Engineer: The target is a DUF1844 domain-containing protein from a candidate division NC10 bacterium, and the binder is a nanobody.

Target sequence: MPEEPKGGGGTEQAGEAGPADFSQFVLMLASAALIHLGALADPTGRGIEQDPEQARRTIDILTLLQAKTAGNLSPDEAALLERLLHDLRMRYLKAIGHLKGTPP

Starting nanobody: QVQLQESGGGLVQAGGSLRLSCAVSGSLKYVVNIGWYRQAPGKQREFVASIFSGGIPFYRDSVKGRFTISRDNAKNTVYLQMNSLKPEDTAVYYCNAREFYLRGGLTVKEYWGQGTQVTVSS

Folding the sequences together gives this model.
């Protein structure tokens, strides 16, 4: 663990916010969808009102990311995205009643 | 498993400043966000601020412009800089982390610290 307590010239700073981690980016989007599906509490403390349509829009964004990144993800990244999409889609279908078998 | 330890609370006069720290240990690979909540006596726990792994912060409206959340990835520590403190900021402040756990399906786990008291006197 490099430490440089001395005042020097320019040095690389740990802790600079880097958006380089694809896995963390898709986890952020998935959490937004889960909030809209009522599966995760809204971190802003606002009362949860489920909004399946907003969750679907987020799922569509993740689907677009999957298509645009095809062939360019590590195995871990690809597996994560696939599993997130599967679970979010199942939760979405449940939220809109398709998994309950209640046809209009 | 994720463990959280807060520090930096104390007694301060109105208008003063404190910096809270939340040291995070364990695997952070699937930790989505780390943030701060607070609970005053007789009130419900309320959101204060949160930072996502990409560095994007979110704030409760009443603390915007006064509080700043930041993250030091090398130290796995999240800070809450609290400026222009008011008596209504008096509360126990809790660090919170959310982790996606993918074993057998998507599960969200929440982790909480023990809390640190912040008291703002008028």

Where is the site?

Analyst: It spans the target's helical stretches Gln24 to Ile35 and Leu80 to Arg91, plus its loop from Ala39 to Gly45. Numbering is sequential along each chain, without an antibody scheme. All structures and outcomes here are model predictions, so experiments could disagree.

Engineer: In the binder, Lys29 forms a salt bridge with target Asp76, Arg98 packs on target Leu40 and hydrogen-bonds to Ala41's backbone, and Leu102's backbone bonds to target Arg83. Would lysine 29 to phenylalanine, arginine 98 to glutamine and leucine 102 to tryptophan disrupt binding?

Analyst: No, predicted binding looks undisturbed, and the start remains the running best. The binder shifts, and Trp102 lies against target Arg83 and Leu84, bonding to Asp87. Phe29 and Gln98 only graze the target, so gains and losses may cancel.

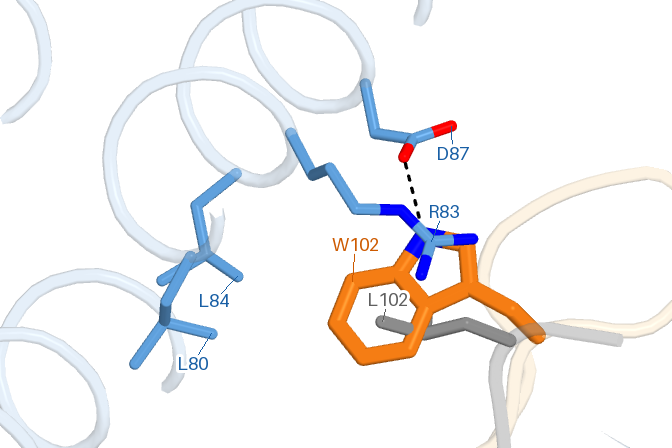
Leucine 102 to tryptophan near target Arg83, Leu84 and Asp87, with the old side chain gray, the new orange and target residues blue. Dashes in these pictures mark polar contacts in a single prediction; the text counts only contacts that most of the models share.

Engineer: Consider arginine 98 to tyrosine alone, in CDR3 beside the target's loop. Does it raise, lower or preserve binding?

Analyst: It lowers predicted binding. No reliable pose emerges, so the cause is unclear.

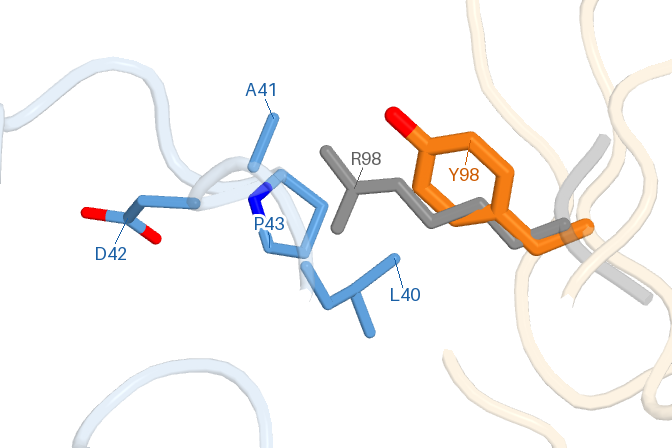
Arginine 98 to tyrosine near target Leu40 and Ala41.

Engineer: Binder Phe100 sits among target Leu27, Ala30, Ser31, Leu34 and Leu84, while binder Leu106 meets Leu34, Leu84, Asp87 and Arg91. Are phenylalanine 100 to tyrosine and leucine 106 to valine expected to enhance or reduce affinity?

Analyst: They are expected to reduce it, and the pose is uncertain. An added hydroxyl and a shorter side chain might each suit this largely nonpolar patch poorly.

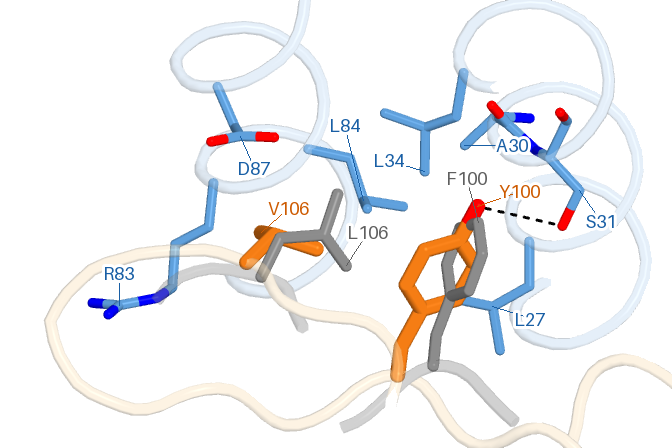
Phenylalanine 100 to tyrosine and leucine 106 to valine near target Leu27, Leu34 and Leu84.

Engineer: With arginine 98 to leucine and leucine 102 to glutamate, at the contacts with target Leu40, Ala41 and Arg83, would the binder lose grip?

Analyst: Yes, its predicted grip loosens. Without a dependable pose, neither change can be singled out.

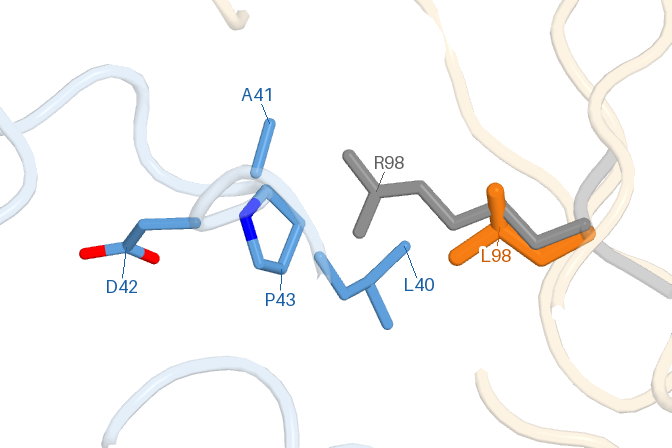
Arginine 98 to leucine near target Leu40 and Ala41.

Engineer: Binder Tyr30 rests on target Leu27 and Leu80, and binder Gly105 brushes Arg83. Rate tyrosine 30 to histidine with glycine 105 to threonine.

Analyst: Most likely harmful, the prediction says, with no clear placement. Histidine may cover leucines less well, or threonine may restrict CDR3's backbone.

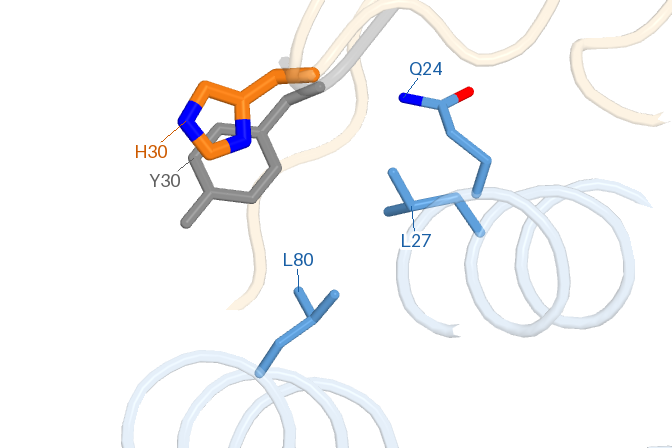
Tyrosine 30 to histidine near target Leu27 and Leu80.

Engineer: Binder Asn33, in CDR1, skims target Pro43, and Tyr101 has no stable contact. Would asparagine 33 to glutamine and tyrosine 101 to valine disrupt binding?

Analyst: No, they enhance predicted binding, and this becomes the running best. Gln33 packs against Pro43, plausibly through its extra reach, though binder Leu106 leaves target Leu34. Val101 makes no lasting contact but could contribute indirectly.

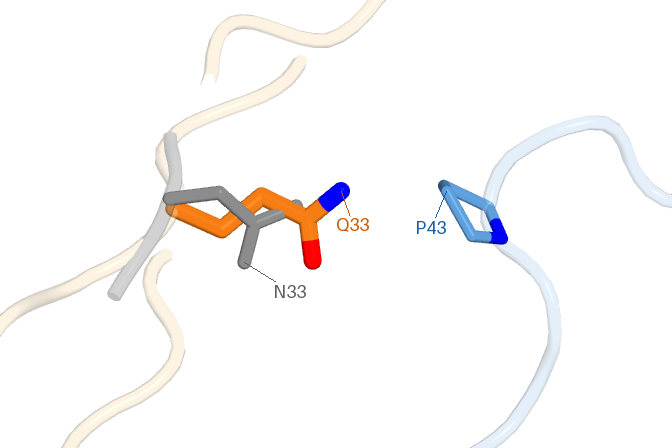
Asparagine 33 to glutamine near target Pro43.

Engineer: On that design, consider phenylalanine 100 to tyrosine alone, between the target's helices. What happens to binding?

Analyst: Predicted binding falls. In a shifted pose, Tyr100 keeps target Leu27 and hydrogen-bonds to Ser31, but loses Ala30, Leu34 and Leu84. The hydroxyl seems a poor fit among these nonpolar residues.

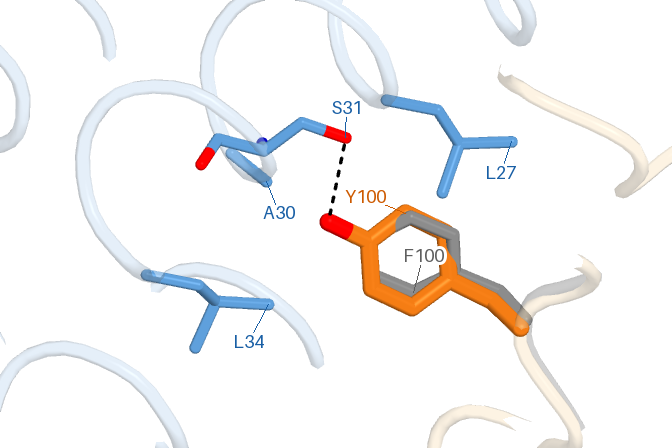
Phenylalanine 100 to tyrosine near target Leu27, Ser31 and Leu34.

Engineer: Binder Phe58, in CDR2, has no consistent contact. Is phenylalanine 58 to alanine expected to enhance or reduce affinity?

Analyst: It is expected to do neither, so the running best stands. Ala58 just grazes target Thr44, and the ring apparently contributes little in this pose.

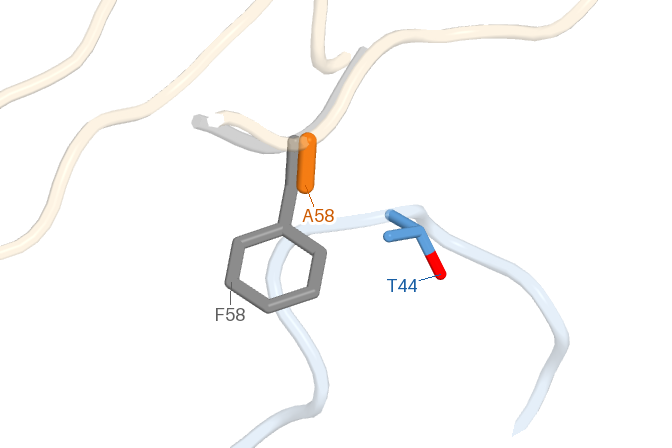
Phenylalanine 58 to alanine near target Thr44.

Engineer: Binder Ser53 bonds to target Gln24's side chain and backbone, and Arg98 still holds Leu40 and Ala41. Would serine 53 to asparagine with arginine 98 to tyrosine cost grip?

Analyst: Yes, the modelled grip loosens. Asn53 bonds to Gln24 but no longer its backbone, and Tyr98 meets only Leu40. The binder moves and Lys29's salt bridge goes, so lost polar contacts may be responsible.

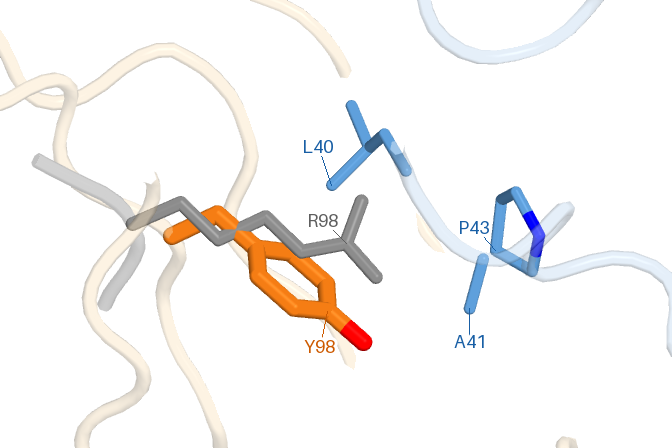
Arginine 98 to tyrosine near target Leu40, Ala41 and Pro43.

Engineer: Rate those same changes plus valine 31 to isoleucine, where the binder lightly touches target Gln24.

Analyst: Probably harmful to predicted binding. The pose moves, Ile31 finds no steady partner, and Asn53 trades Gln24 for target Met28. Tyr98 covers Leu40 and Ala41, and binder Phe52 and Phe58 gain packing, but seemingly too little to offset the lost polar bonds.

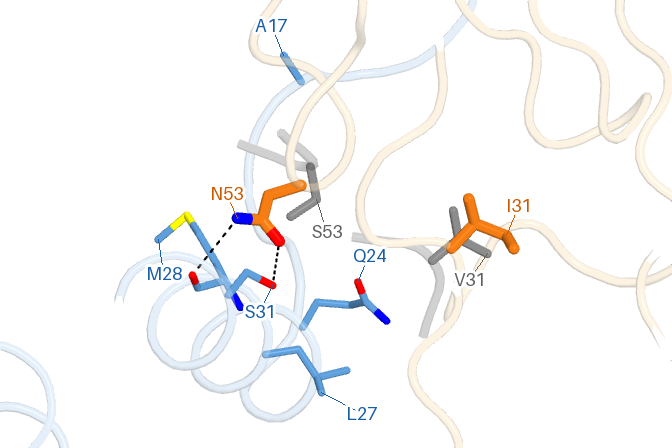
Serine 53 to asparagine and valine 31 to isoleucine near target Gln24 and Met28.

Engineer: Would serine 53 to asparagine, beside target Gln24, and phenylalanine 100 to leucine, between the helices, disrupt binding?

Analyst: Yes, predicted binding suffers. Leu100 reaches only target Leu27 and Leu34, Asn53 loses the backbone bond, and the salt bridge goes. Asn53 is common to these setbacks, though never isolated.

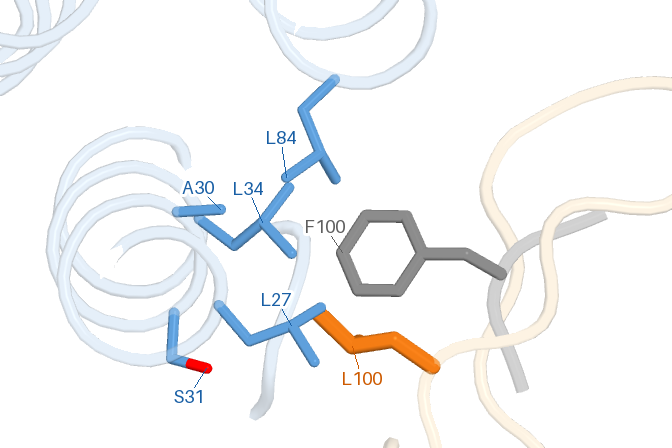
Phenylalanine 100 to leucine near target Leu27, Leu34 and Leu84.

Engineer: Binder Gly55 and Pro57 have no steady contacts. Consider glycine 55 to valine and proline 57 to threonine, with arginine 98 to tyrosine beside target Leu40 and Ala41. Does binding rise, fall or hold?

Analyst: Predicted binding rises, making this the running best. The binder settles differently, with Tyr98 on Leu40 and Ala41. Its Val32 gains Leu40, Phe47 gains Gly45, and Ser50 bonds to Pro43's backbone, while the salt bridge and some helix packing disappear. Val55 and Thr57 stay off the target, but may reshape CDR2 so that tyrosine fits.

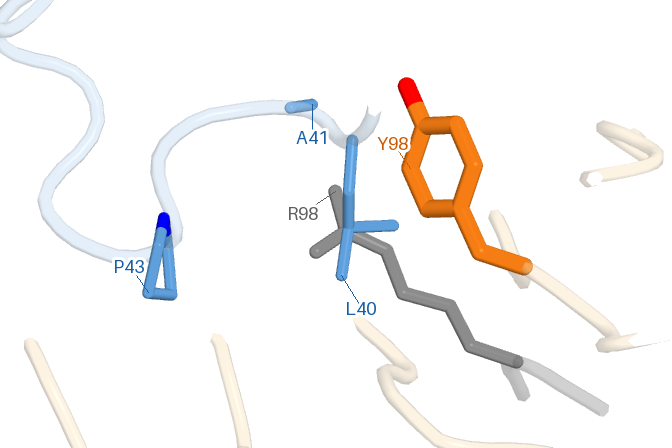
Arginine 98 to tyrosine near target Leu40, Ala41 and Pro43.

Engineer: Besides those Ser50 and Tyr98 contacts, binder Phe52 now lies on target Ser31, Ile35 and Pro43. What is expected of serine 50 to threonine, phenylalanine 52 to glutamate and tyrosine 98 to lysine?

Analyst: They are expected to reduce affinity sharply. The pose shifts, the new residues make only glancing contact, and Ser50's bond vanishes. Charges probably replace rings poorly on this nonpolar surface.

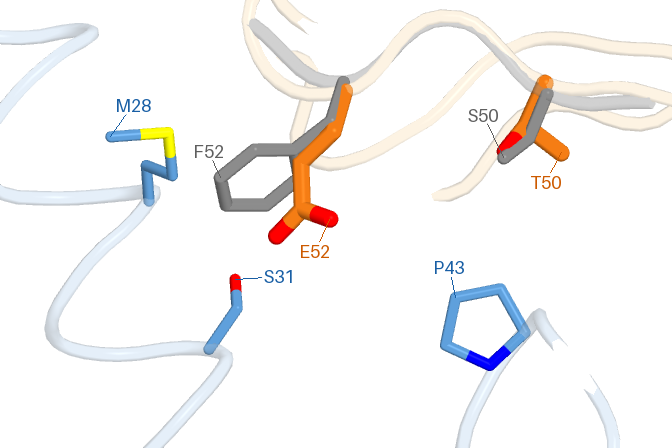
Phenylalanine 52 to glutamate and serine 50 to threonine near target Met28, Ser31 and Pro43.

Engineer: Binder Phe100 still spans target Leu27, Ala30, Ser31, Leu34 and Leu84. With phenylalanine 100 to leucine alone, would the binder lose grip?

Analyst: No, its predicted grip tightens, and this is the new running best. Leu100 keeps only Leu34, but binder Val32 gains Ser31 and Leu106 gains Leu84. In this background, a smaller hydrophobic residue may let its neighbors settle closer.

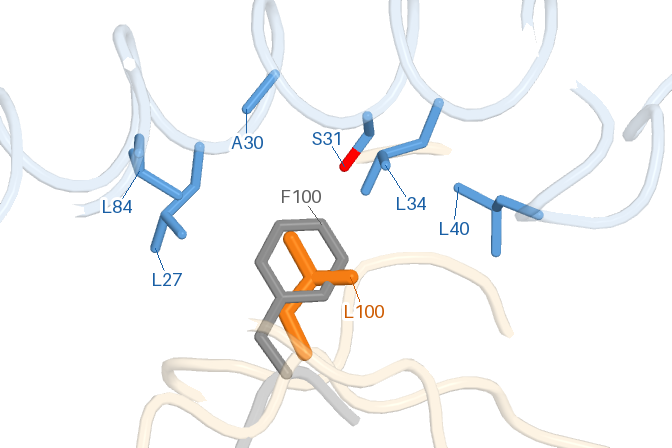
Phenylalanine 100 to leucine near target Ser31, Leu34 and Leu84.

Engineer: Binder Ser50 bonds to Pro43's backbone, and Val108 skims target Leu34, Ala39 and Leu40. Rate serine 50 to tryptophan with valine 108 to phenylalanine.

Analyst: Most likely very harmful, with no trustworthy pose predicted. Either ring might crowd the target's loop, and tryptophan lacks serine's hydroxyl.

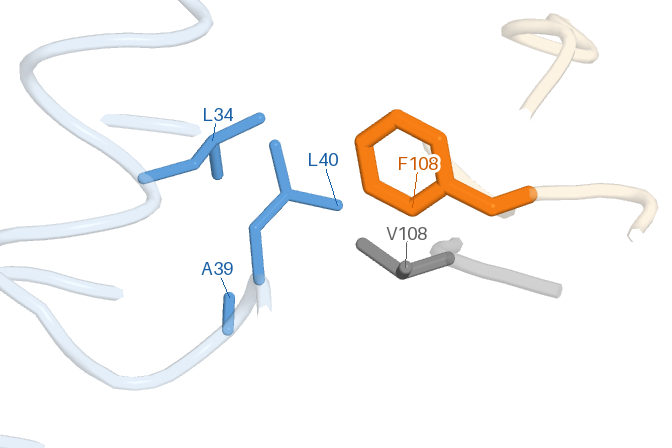
Valine 108 to phenylalanine near target Leu34, Ala39 and Leu40.

Engineer: Would tyrosine 98 to leucine and valine 108 to isoleucine, both beside target Leu40, disrupt binding?

Analyst: Yes, predicted binding drops steeply. Both pack on Leu40, but Leu98 misses Ala41, and binder Gln33 and Ser50 lose their backbone bonds to target Ala41 and Pro43. Nonpolar contact alone seems insufficient here.

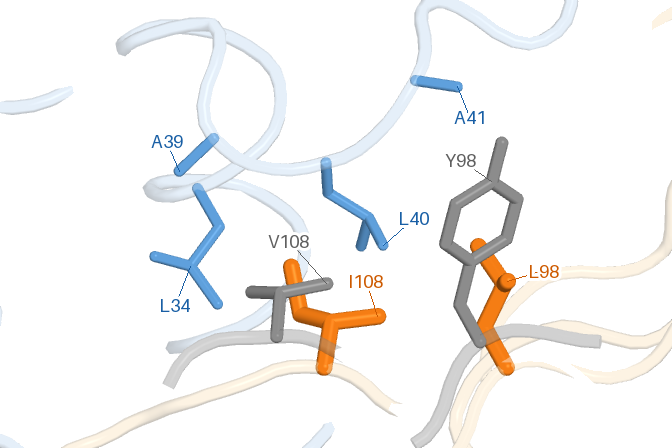
Tyrosine 98 to leucine and valine 108 to isoleucine near target Leu40 and Ala41.

Engineer: Binder Ser50 holds its bond, Phe58 now rests on target Pro43 and Thr44, and Arg103 brushes Arg83. Consider serine 50 to phenylalanine, phenylalanine 58 to tyrosine and arginine 103 to asparagine. How does binding respond?

Analyst: Predicted binding is much lower. Phe50 and Tyr58 pack on Pro43, and Asn103 still brushes Arg83. But the binder shifts, losing Ser50's bond and the loop contacts of its Phe47 with Gly45 and Phe52 with Pro43. Bulk at position 50 is a plausible, unproven cause.

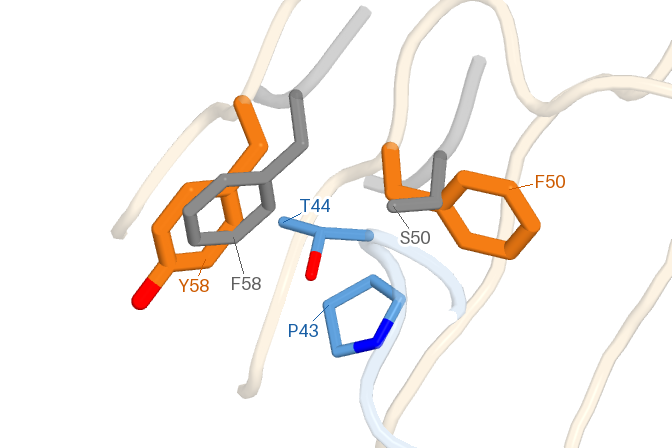
Phenylalanine 58 to tyrosine and serine 50 to phenylalanine near target Pro43 and Thr44.

Engineer: Binder Tyr30 now rests only on target Leu27. Is tyrosine 30 to tryptophan expected to enhance or reduce affinity?

Analyst: It is expected to do neither, so it isn't kept. The larger ring also reaches target Leu80, which apparently adds little.

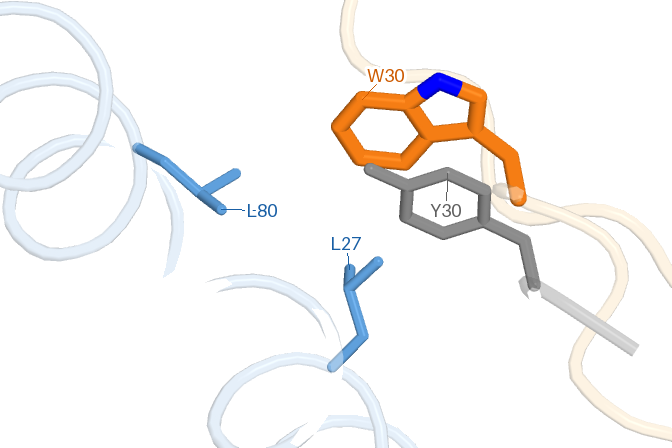
Tyrosine 30 to tryptophan near target Leu27 and Leu80.

Engineer: Which design is best overall?

Analyst: The one carrying Gln33, Val55, Thr57, Tyr98, Leu100 and Val101. Its predicted binding is far better than the start's, with a confidently modelled interface.

Final sequence: QVQLQESGGGLVQAGGSLRLSCAVSGSLKYVVQIGWYRQAPGKQREFVASIFSGVITFYRDSVKGRFTISRDNAKNTVYLQMNSLKPEDTAVYYCNAYELVLRGGLTVKEYWGQGTQVTVSS

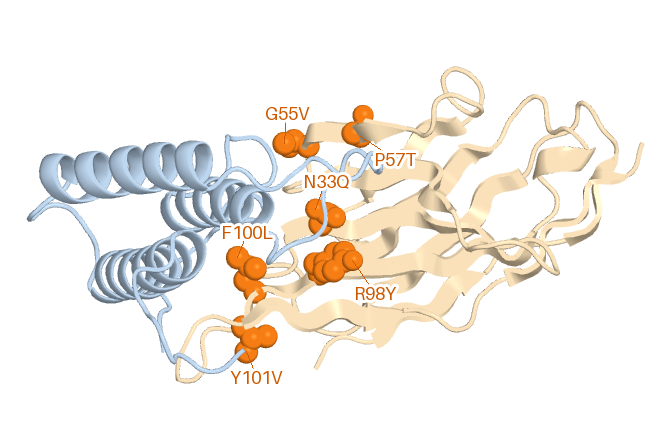
The whole final complex, with the target pale blue, the binder pale orange and side chains that differ from the start as orange spheres.

Engineer: What does this target want from a binder?

Analyst: The predictions favor enclosing its Leu40 to Gly45 loop with aromatic rings at binder positions 47, 52, 58 and 98, while Gln33 and a small Ser50 hydrogen-bond to the loop's backbone. Tyr98 appears useful only alongside Val55 and Thr57. Against the helices, they favor tyrosine or tryptophan at 30, serine at 53, and leucines at 100 and 106, with backbone bonds from binder Leu102 and Leu106 to target Arg83, Asp87 and Arg91. They disfavor tyrosine at 100 and, judging only from combined changes, bulk at 50, asparagine at 53, and charges replacing the rings at 52 and 98.